# Mutations in a minibinder against a Geomonas PBP domain-containing protein

The target was a PBP domain-containing protein from Geomonas: MFHPKRFCITGTKILLLLCLIAWGQSSAHAAGFIVIANKSVIESTLTRAELQGIYLGEKVKWGNRKHIKIAVLEEERTLKEFLQVMLGKTPSQFDQHWVRMVTTGKASLPPAFPDSQQMIDFVAKTPNAIGFVAGGQTGDSVKTIAIK

The starting minibinder was: MSIEELLEELRELYEKLKPYINDPSNLMIEYPAVLIDEKRDRIYLFRILFINGRIFVKIILLAKDKRKELPYGRVKTPEKVLEKVEEIEKMVEQ

Predicted structure:
């Protein structure tokens, strides 16, 4: 006794697999750092150019005229990514810049911290401070700065 | 002087200065050194800065008719100077 197959070649199960592949194309949101500041800092957003000016010692005051206190994270992977993404510089170029600033009497060397927790502790207790940390490690003691 | 003698002197300074690593005074100690490798006809000119216990190294390598410069760069410990030496030697070999 034959039942002729109801011919319906709807490979719908194959199409479901294809729908899962094409979204979330931006890996730029996978950046491994977050910019943080002391809660006394009035800015909540900075441009990339402003952040670059801060970390090169070219911008020295916040909008309320308070002196910016720069802190540097010396965790190698995060520092390298921050410098490349935000400043377009290698660690060597950044070091050369700051050695020049200090040796010509233009600025003091920014304090440096070996890990994100020590960076957070410094920024939380230091008015007008700005720093950066590895992603997902900020807590509530500091504010996050959005970079536009 | 030899590279071993240089590293020992840098280690002595490093241990004395390490407690001041984030001191805001900007205490700076400059350590120039010249190393001669007669076998390979090379002269290494070191400029080493301790800024509040943080070490920055500049090297000029004179190798026959070649001159290469490695600009100031951070090293975390005196022993890491050897990595900078390897870096500038690769620049001469290119």
């Amino acid at each position: 006794m034959f039942h002729p197959k109801r011919f319906c070649i709807t490979g719908t199960k194959i199409l479901l697999l294809l729908c899962l592949i094409a979204w979330g194309q931006s890996s730029a949101h996978a950046a491994g750092f977050i910019v943080i500041a002391n809660k006394s800092v009035i800015e909540s957003t900075l441009t990339r150019a402003e952040l670059q000016g801060i970390y090169l010692g070219e911008k020295v005051k916040w909008g309320n005229r308070k002196h910016i206190k720069i802190a540097v994270l010396e965790e190698e992977r995060t520092l390298k990514e921050f410098l490349q993404v935000m400043l377009g510089k290698t660690p060597s170029q950044f070091d050369q810049h700051w050695v020049r600033m200090v040796t010509t009497g233009k600025a003091s060397l920014p304090p440096a911290f070996p890990d994100s927790q020590q960076m957070i502790d410094f920024v939380a207790k230091t008015p007008n401070a700005i720093g950066f940390v590895a992603g997902g490690q900020t807590g509530d003691s500091v504010k996050t700065i959005a970079i536009k | 002087m030899s590279i071993e003698e240089l590293l020992e002197e840098l280690r002595e300074l490093y241990e004395k200065l390490k407690p001041y690593i984030n001191d805001p005074s900007n205490l700076m100690i400059e350590y120039p050194a010249v190393l001669i490798d007669e076998k390979r006809d090379r002269i290494y000119l070191f400029r080493i800065l301790f800024i509040n216990g943080r070490i920055f190294v500049k090297i000029i390598l004179l190798a026959k008719d070649k001159r290469k410069e490695l600009p100031y760069g951070r090293v975390k410990t005196p022993e890491k100077v050897l990595e900078k030496v390897e870096e500038i030697e690769k620049m001469v070999e290119q």

Nothing here was measured; all structures and outcomes are computational predictions.

1. N22I/N26L gave a large predicted loss against the starting design, the initial baseline. Both loop asparagines had hydrogen-bonded to the target's main chain: N22 to A112 while resting on P111, and N26 to A107 and L109 while lying against V102 and S108. Isoleucine and leucine cannot make side-chain hydrogen bonds, which may explain why the mutant could not be placed reliably on the target. Either mutation could have been responsible.

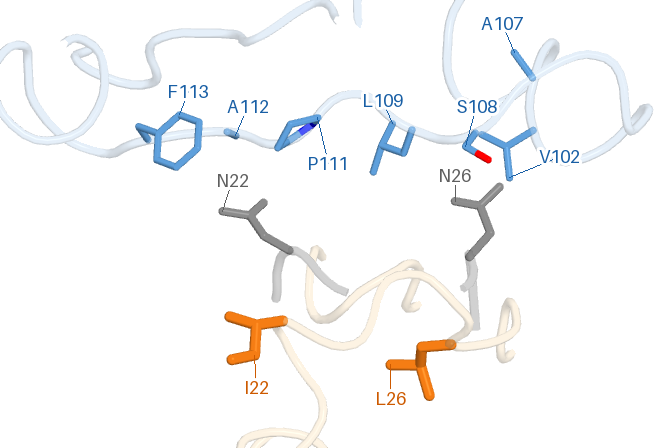
N22I/N26L laid onto the baseline pose near target V102, A107, L109, P111 and A112, with old side chains gray, new ones orange and target residues blue. Dashes in these pictures mark polar contacts in a single prediction; the text goes by what most predictions agree on, which may be fewer bonds.

2. R74L/M91L scored far below the baseline. Binder R74, in a loop, had formed a salt bridge with target E74 and a hydrogen bond from its own backbone to target D95. Binder M91, in the second helix, had no lasting contact. The mutant had no well-defined pose, and removing a positive charge beside two target acids seemed the likelier cause.

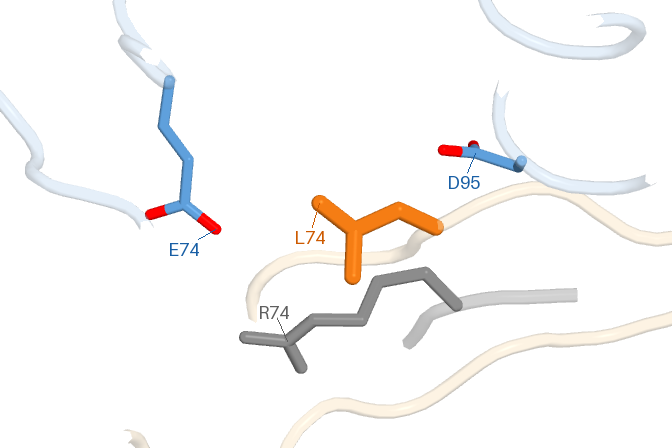
Binder R74L beside target E74 and D95.

3. S2T/R74L was predicted to be strongly deleterious. Binder S2, near the N-terminus, had not engaged the target consistently, and threonine is a mild replacement. Leucine again removed the charge that had paired with target E74, and the docking became uncertain. The same result with two unrelated companion mutations pointed to R74L, although it was not tested alone.

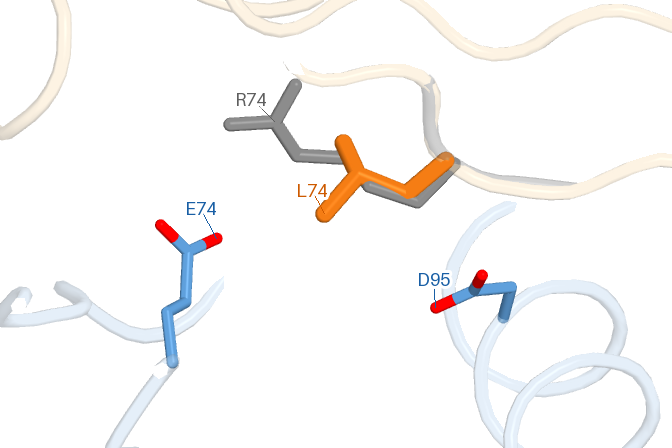
The R74L mutation of S2T/R74L, with target E74 and D95.

4. Y72D/R74A produced a large predicted loss. Binder Y72 had laid its ring against V99 on a target helix, while binder R74, in the same loop, paired with target E74. The mutant, which had no dependable pose, gave up both the ring and the positive charge. It also added a carboxylate near an acidic surface, so lost packing and charge repulsion were both plausible causes.

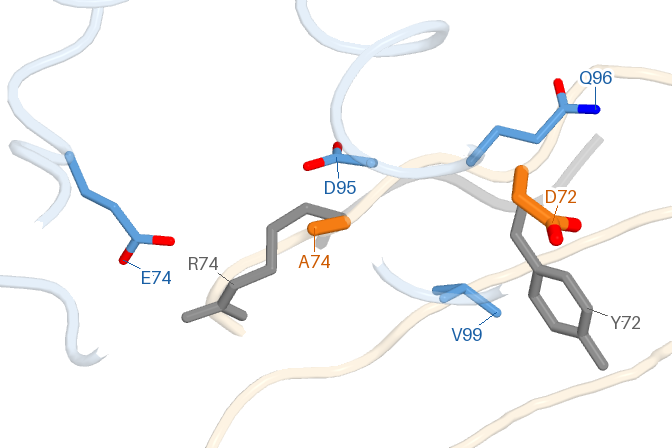
Y72D/R74A superposed on the baseline pose, with target E74, D95, Q96 and V99.

5. R54Y/Y72F scored about level with the baseline and was not kept. The binder did, however, sit differently. R54, on its third strand, had lain against target L109 and A112 and hydrogen-bonded to the backbone of target P110, whereas Y54 found no steady partner. The ring at binder position 72 left target V99 for E74, A112, F113 and P114. The new packing may have offset what was lost, so this said little about whether the original pose tolerated either mutation.

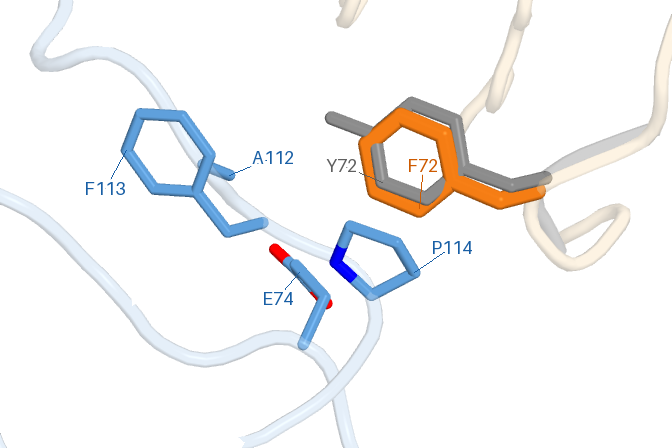
Y72F with the old binder laid onto the new pose, near target E74, A112, F113 and P114.

6. I51L/Y72N fell far below the baseline. Binder I51, on the second strand, had contacted target V102 and L109, and binder Y72 had covered target V99. Leucine stays hydrophobic but branches differently, while asparagine offers a valine much less nonpolar surface than a ring does. Either change could have loosened the hydrophobic fit, but there was no trustworthy pose in which to check.

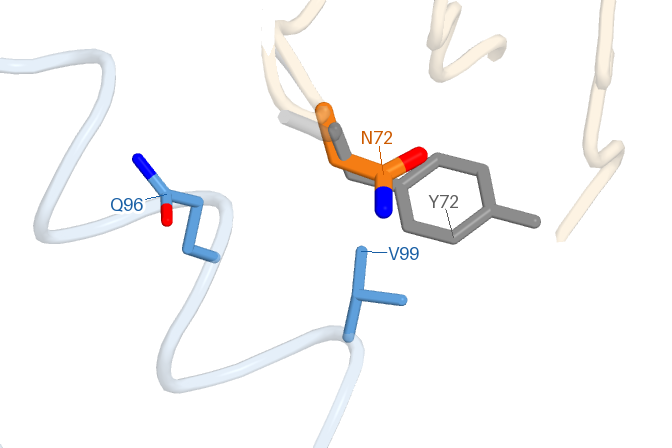
Binder Y72N near target Q96 and V99.

7. For N22D/R74F, the prediction was a large loss. Aspartate has nearly the shape of binder N22 but cannot donate a side-chain hydrogen bond, which may have mattered at the backbone of target A112. Phenylalanine kept bulk at binder position 74 without the charge to pair with target E74. The complex was poorly defined, and the two effects could not be separated.

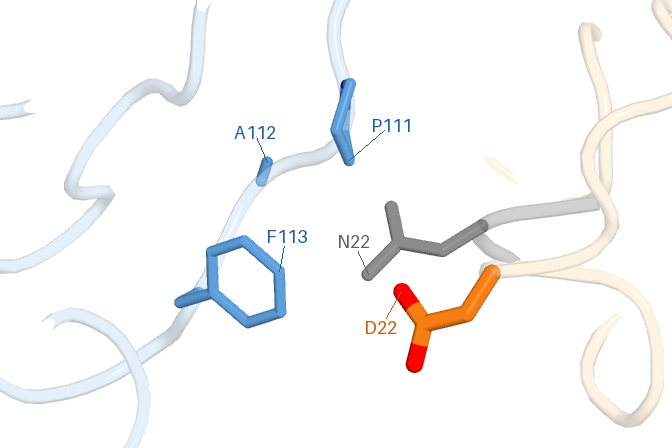
N22D overlaid on the baseline pose, with target P111, A112 and F113.

8. F56H/G73N was predicted to be highly deleterious. Binder F56, on the third strand, had nestled among target D95, V99 and L109, while binder G73 only grazed D95. A smaller, more polar histidine probably suited that largely hydrophobic site less well, and asparagine may have crowded the loop at position 73. No convincing arrangement of the two chains emerged.

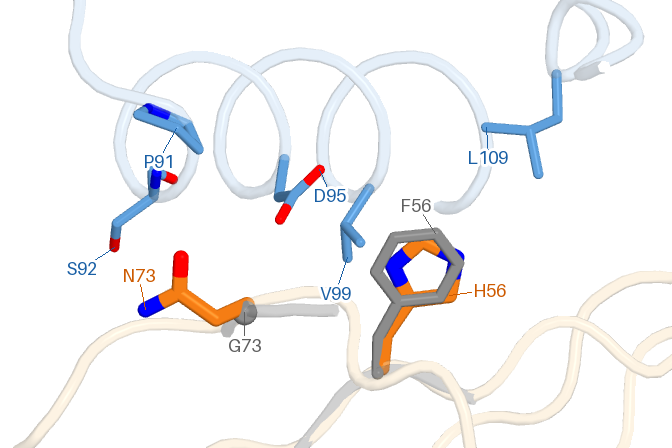
F56H/G73N placed on the baseline pose, with target S92, D95, V99 and L109.

9. P24S/P71N scored far below the baseline. Both prolines sat in binder loops, P24 just brushing target S108 and P71 resting against target Q96. These modest contacts did not readily explain why the mutant lost a defined pose. Proline restricts the backbone, so altered loop shape or flexibility was one possibility.

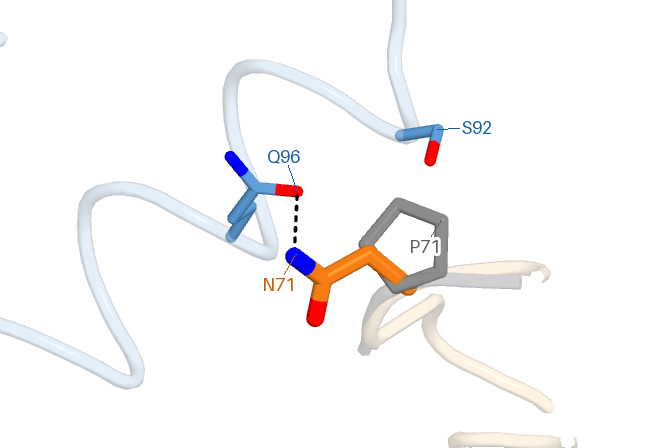
Binder P71N near target S92 and Q96.

10. R74T/K76R brought a large predicted loss. Both binder residues had engaged target E74, R74 through its salt bridge and K76 by lying alongside it and hydrogen-bonding to its backbone. Arginine retained the charge at position 76, but threonine at 74 is short and neutral. The mutant could not be docked with confidence, suggesting that an arginine two residues along was no substitute for R74.

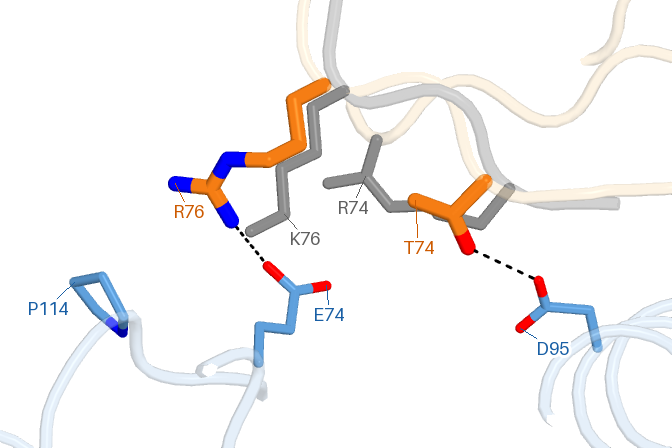
Binder R74T/K76R with target E74, D95 and P114.

11. P71G/G73S gave a predicted gain and became the baseline. Where binder P71 had leaned on target Q96, G71 only skimmed S92 and Q96. Binder S73 now sat against target S92, replacing the glycine's glancing contact with D95. Shifting the flexible glycine within the loop may have let it settle better along the target helix, though neither mutation could be credited alone. Proline was evidently dispensable at 71 here, so its absence was unlikely to be the whole explanation for mutant 9.

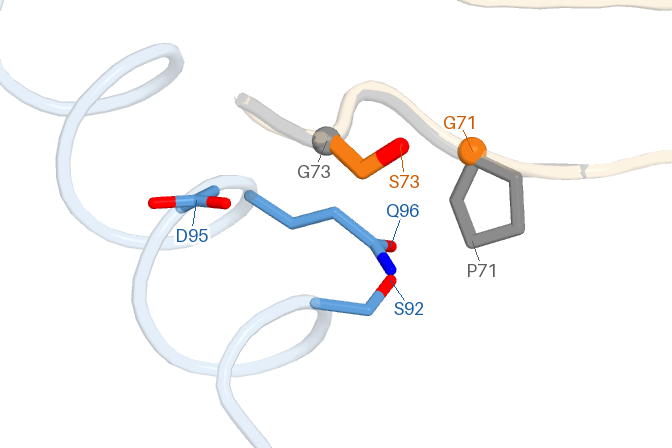
P71G/G73S with the old binder laid onto the new pose, beside target S92, D95 and Q96.

12. R54L/Y72L scored far below the new baseline. Binder R54 had contacted target L109 and hydrogen-bonded to the P110 backbone, and binder Y72 had still covered target V99. Leucines could supply nonpolar surface, but neither that hydrogen bond nor a broad, flat ring. The mutant's placement was unresolved, suggesting that hydrophobicity alone was insufficient at one or both positions.

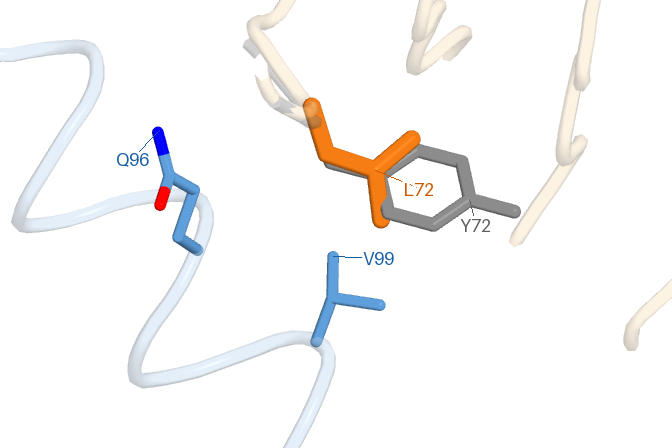
Binder Y72L near target Q96 and V99.

13. I3M/E4R was predicted to be neutral, and the baseline stood. Both positions lie early in the binder's first helix, and neither held a persistent contact with the target before or after mutation. That was presumably why even a charge reversal made little difference.

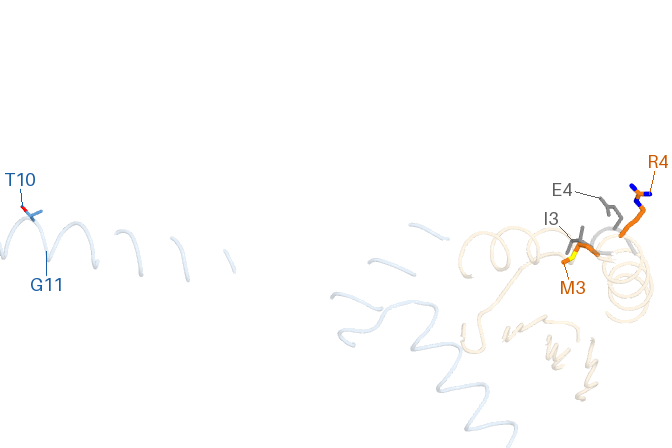
Binder I3M/E4R, with target T10 and G11 drawn.

14. E4N/R74K led to a large predicted loss. Binder position 4 lacked a stable target contact and had just tolerated arginine, so suspicion fell on R74K. Lysine keeps the positive charge, yet the mutant had no reliable pose. Pairing with an acid such as target E74 may require arginine's longer reach, or the several hydrogen-bond donors of its flat guanidinium group.

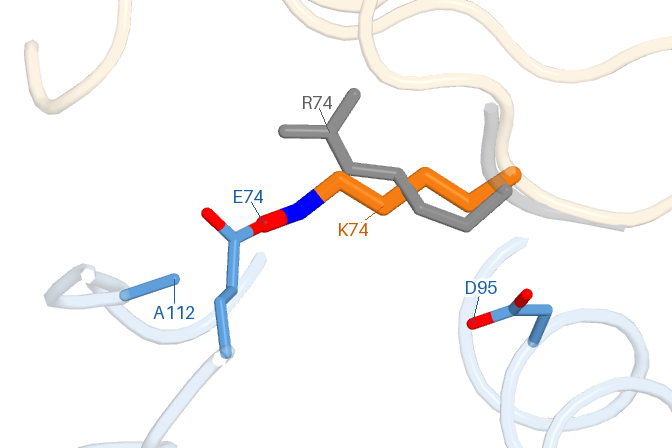
Binder R74K with target E74, D95 and A112.

15. I21Y/M28I scored above the baseline and was carried forward along with P71G/G73S. Binder I21, in a loop, had made no regular contact, whereas Y21 hydrogen-bonded to target E74. On the binder's first strand, M28 had touched target T103, and I28 met both V102 and T103. Tyrosine can extend a hydroxyl toward an acid, and a compact, branched isoleucine plausibly suits that helical surface. The gain could have come from either or both.

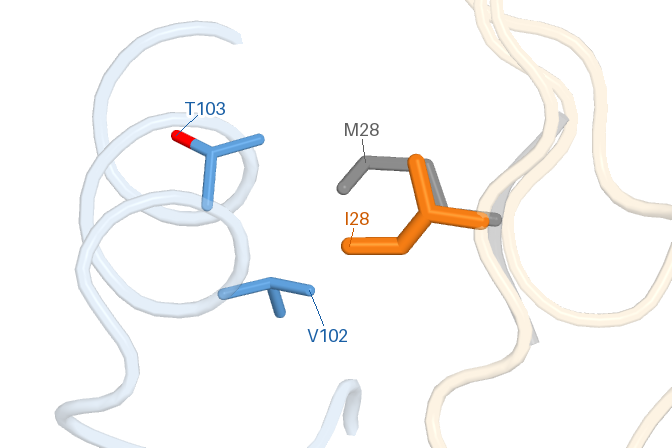
Binder M28I beside target V102 and T103.

16. Y21K/R74L was predicted to be strongly deleterious relative to the updated baseline. This time the contacts could still be read. Binder K21 replaced the tyrosine's hydrogen bond with a salt bridge to target E74. Binder L74 kept the main-chain hydrogen bond to target D95, which needs no particular side chain, but lost the salt bridge to E74. Reaching the same acid from position 21 apparently did not compensate for the arginine.

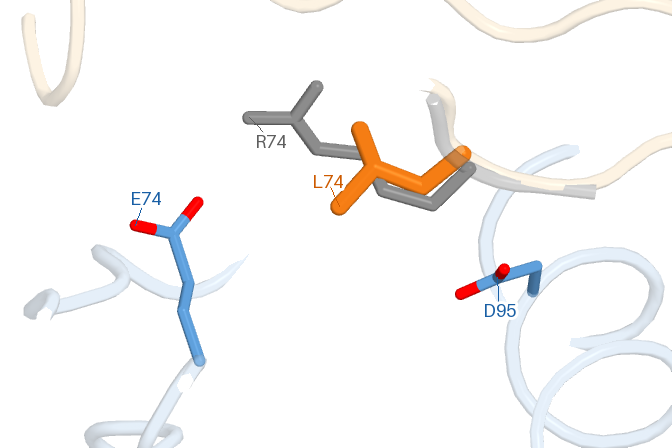
The R74L mutation of Y21K/R74L, with target E74 and D95.

17. S2T/Y21K scored on a par with the baseline and was not adopted. Binder position 2 remained without a steady contact, and K21 again paired with target E74. Binder R74 switched its salt bridge from target E74 to D95 and lay against that residue, while binder K76 lost its hydrogen bond to the E74 backbone. Since Y21K was tolerated here, R74L most likely caused the loss in mutant 16. Keeping the arginine seemed to matter more than which acid it paired with.

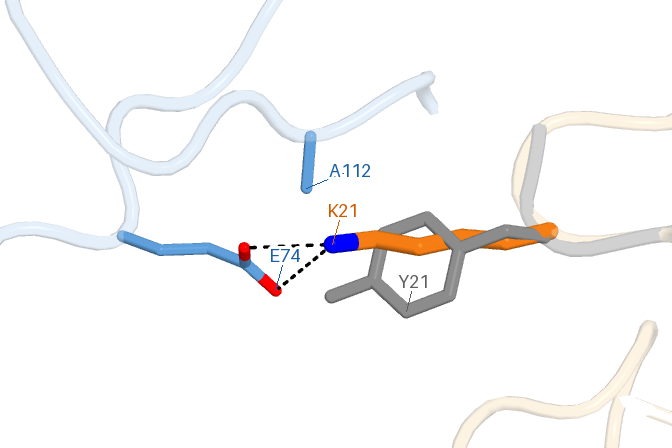
Binder Y21K near target E74 and A112.

The best design was mutant 15, which carried I21Y/M28I/P71G/G73S, scored far above the start and had a confidently predicted interface: MSIEELLEELRELYEKLKPYYNDPSNLIIEYPAVLIDEKRDRIYLFRILFINGRIFVKIILLAKDKRKELGYSRVKTPEKVLEKVEEIEKMVEQ

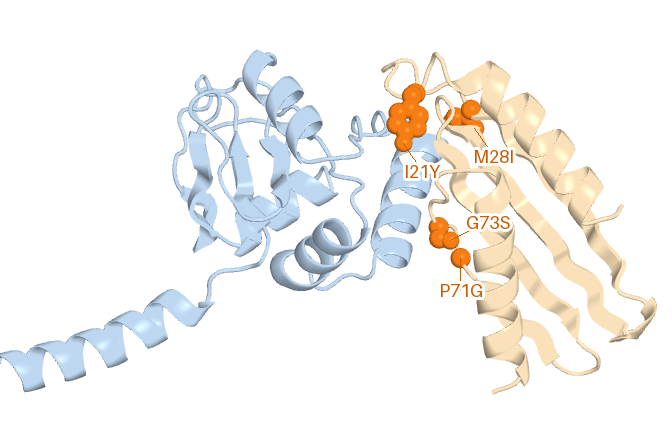
The whole final complex, with the target pale blue, the binder pale orange and side chains that differ from the start as orange spheres.

The predictions favored a binder that served three features of this target. At the acidic target residues E74 and D95, the clearest preference was for arginine at binder position 74, accompanied by K76 and a hydrogen-bond donor, tyrosine or lysine, at 21. The largely nonpolar surface of target V99, V102, T103 and L109 was best covered by branched aliphatic side chains at binder positions 28 and 51 and aromatic rings at 56 and 72. The exposed backbone of the target loop from A107 to A112 was met by hydrogen-bonding side chains, binder N22, N26 and R54. Glycine at binder position 71 together with serine at 73 was also favored.

The predictions argued most consistently against replacing binder R74, even with lysine. They also disfavored mutants that put aliphatic residues in place of the backbone-binding side chains, or polar ones such as histidine at 56 and aspartate or asparagine at 72. Because every mutant changed two residues, these single-position preferences remain inferences.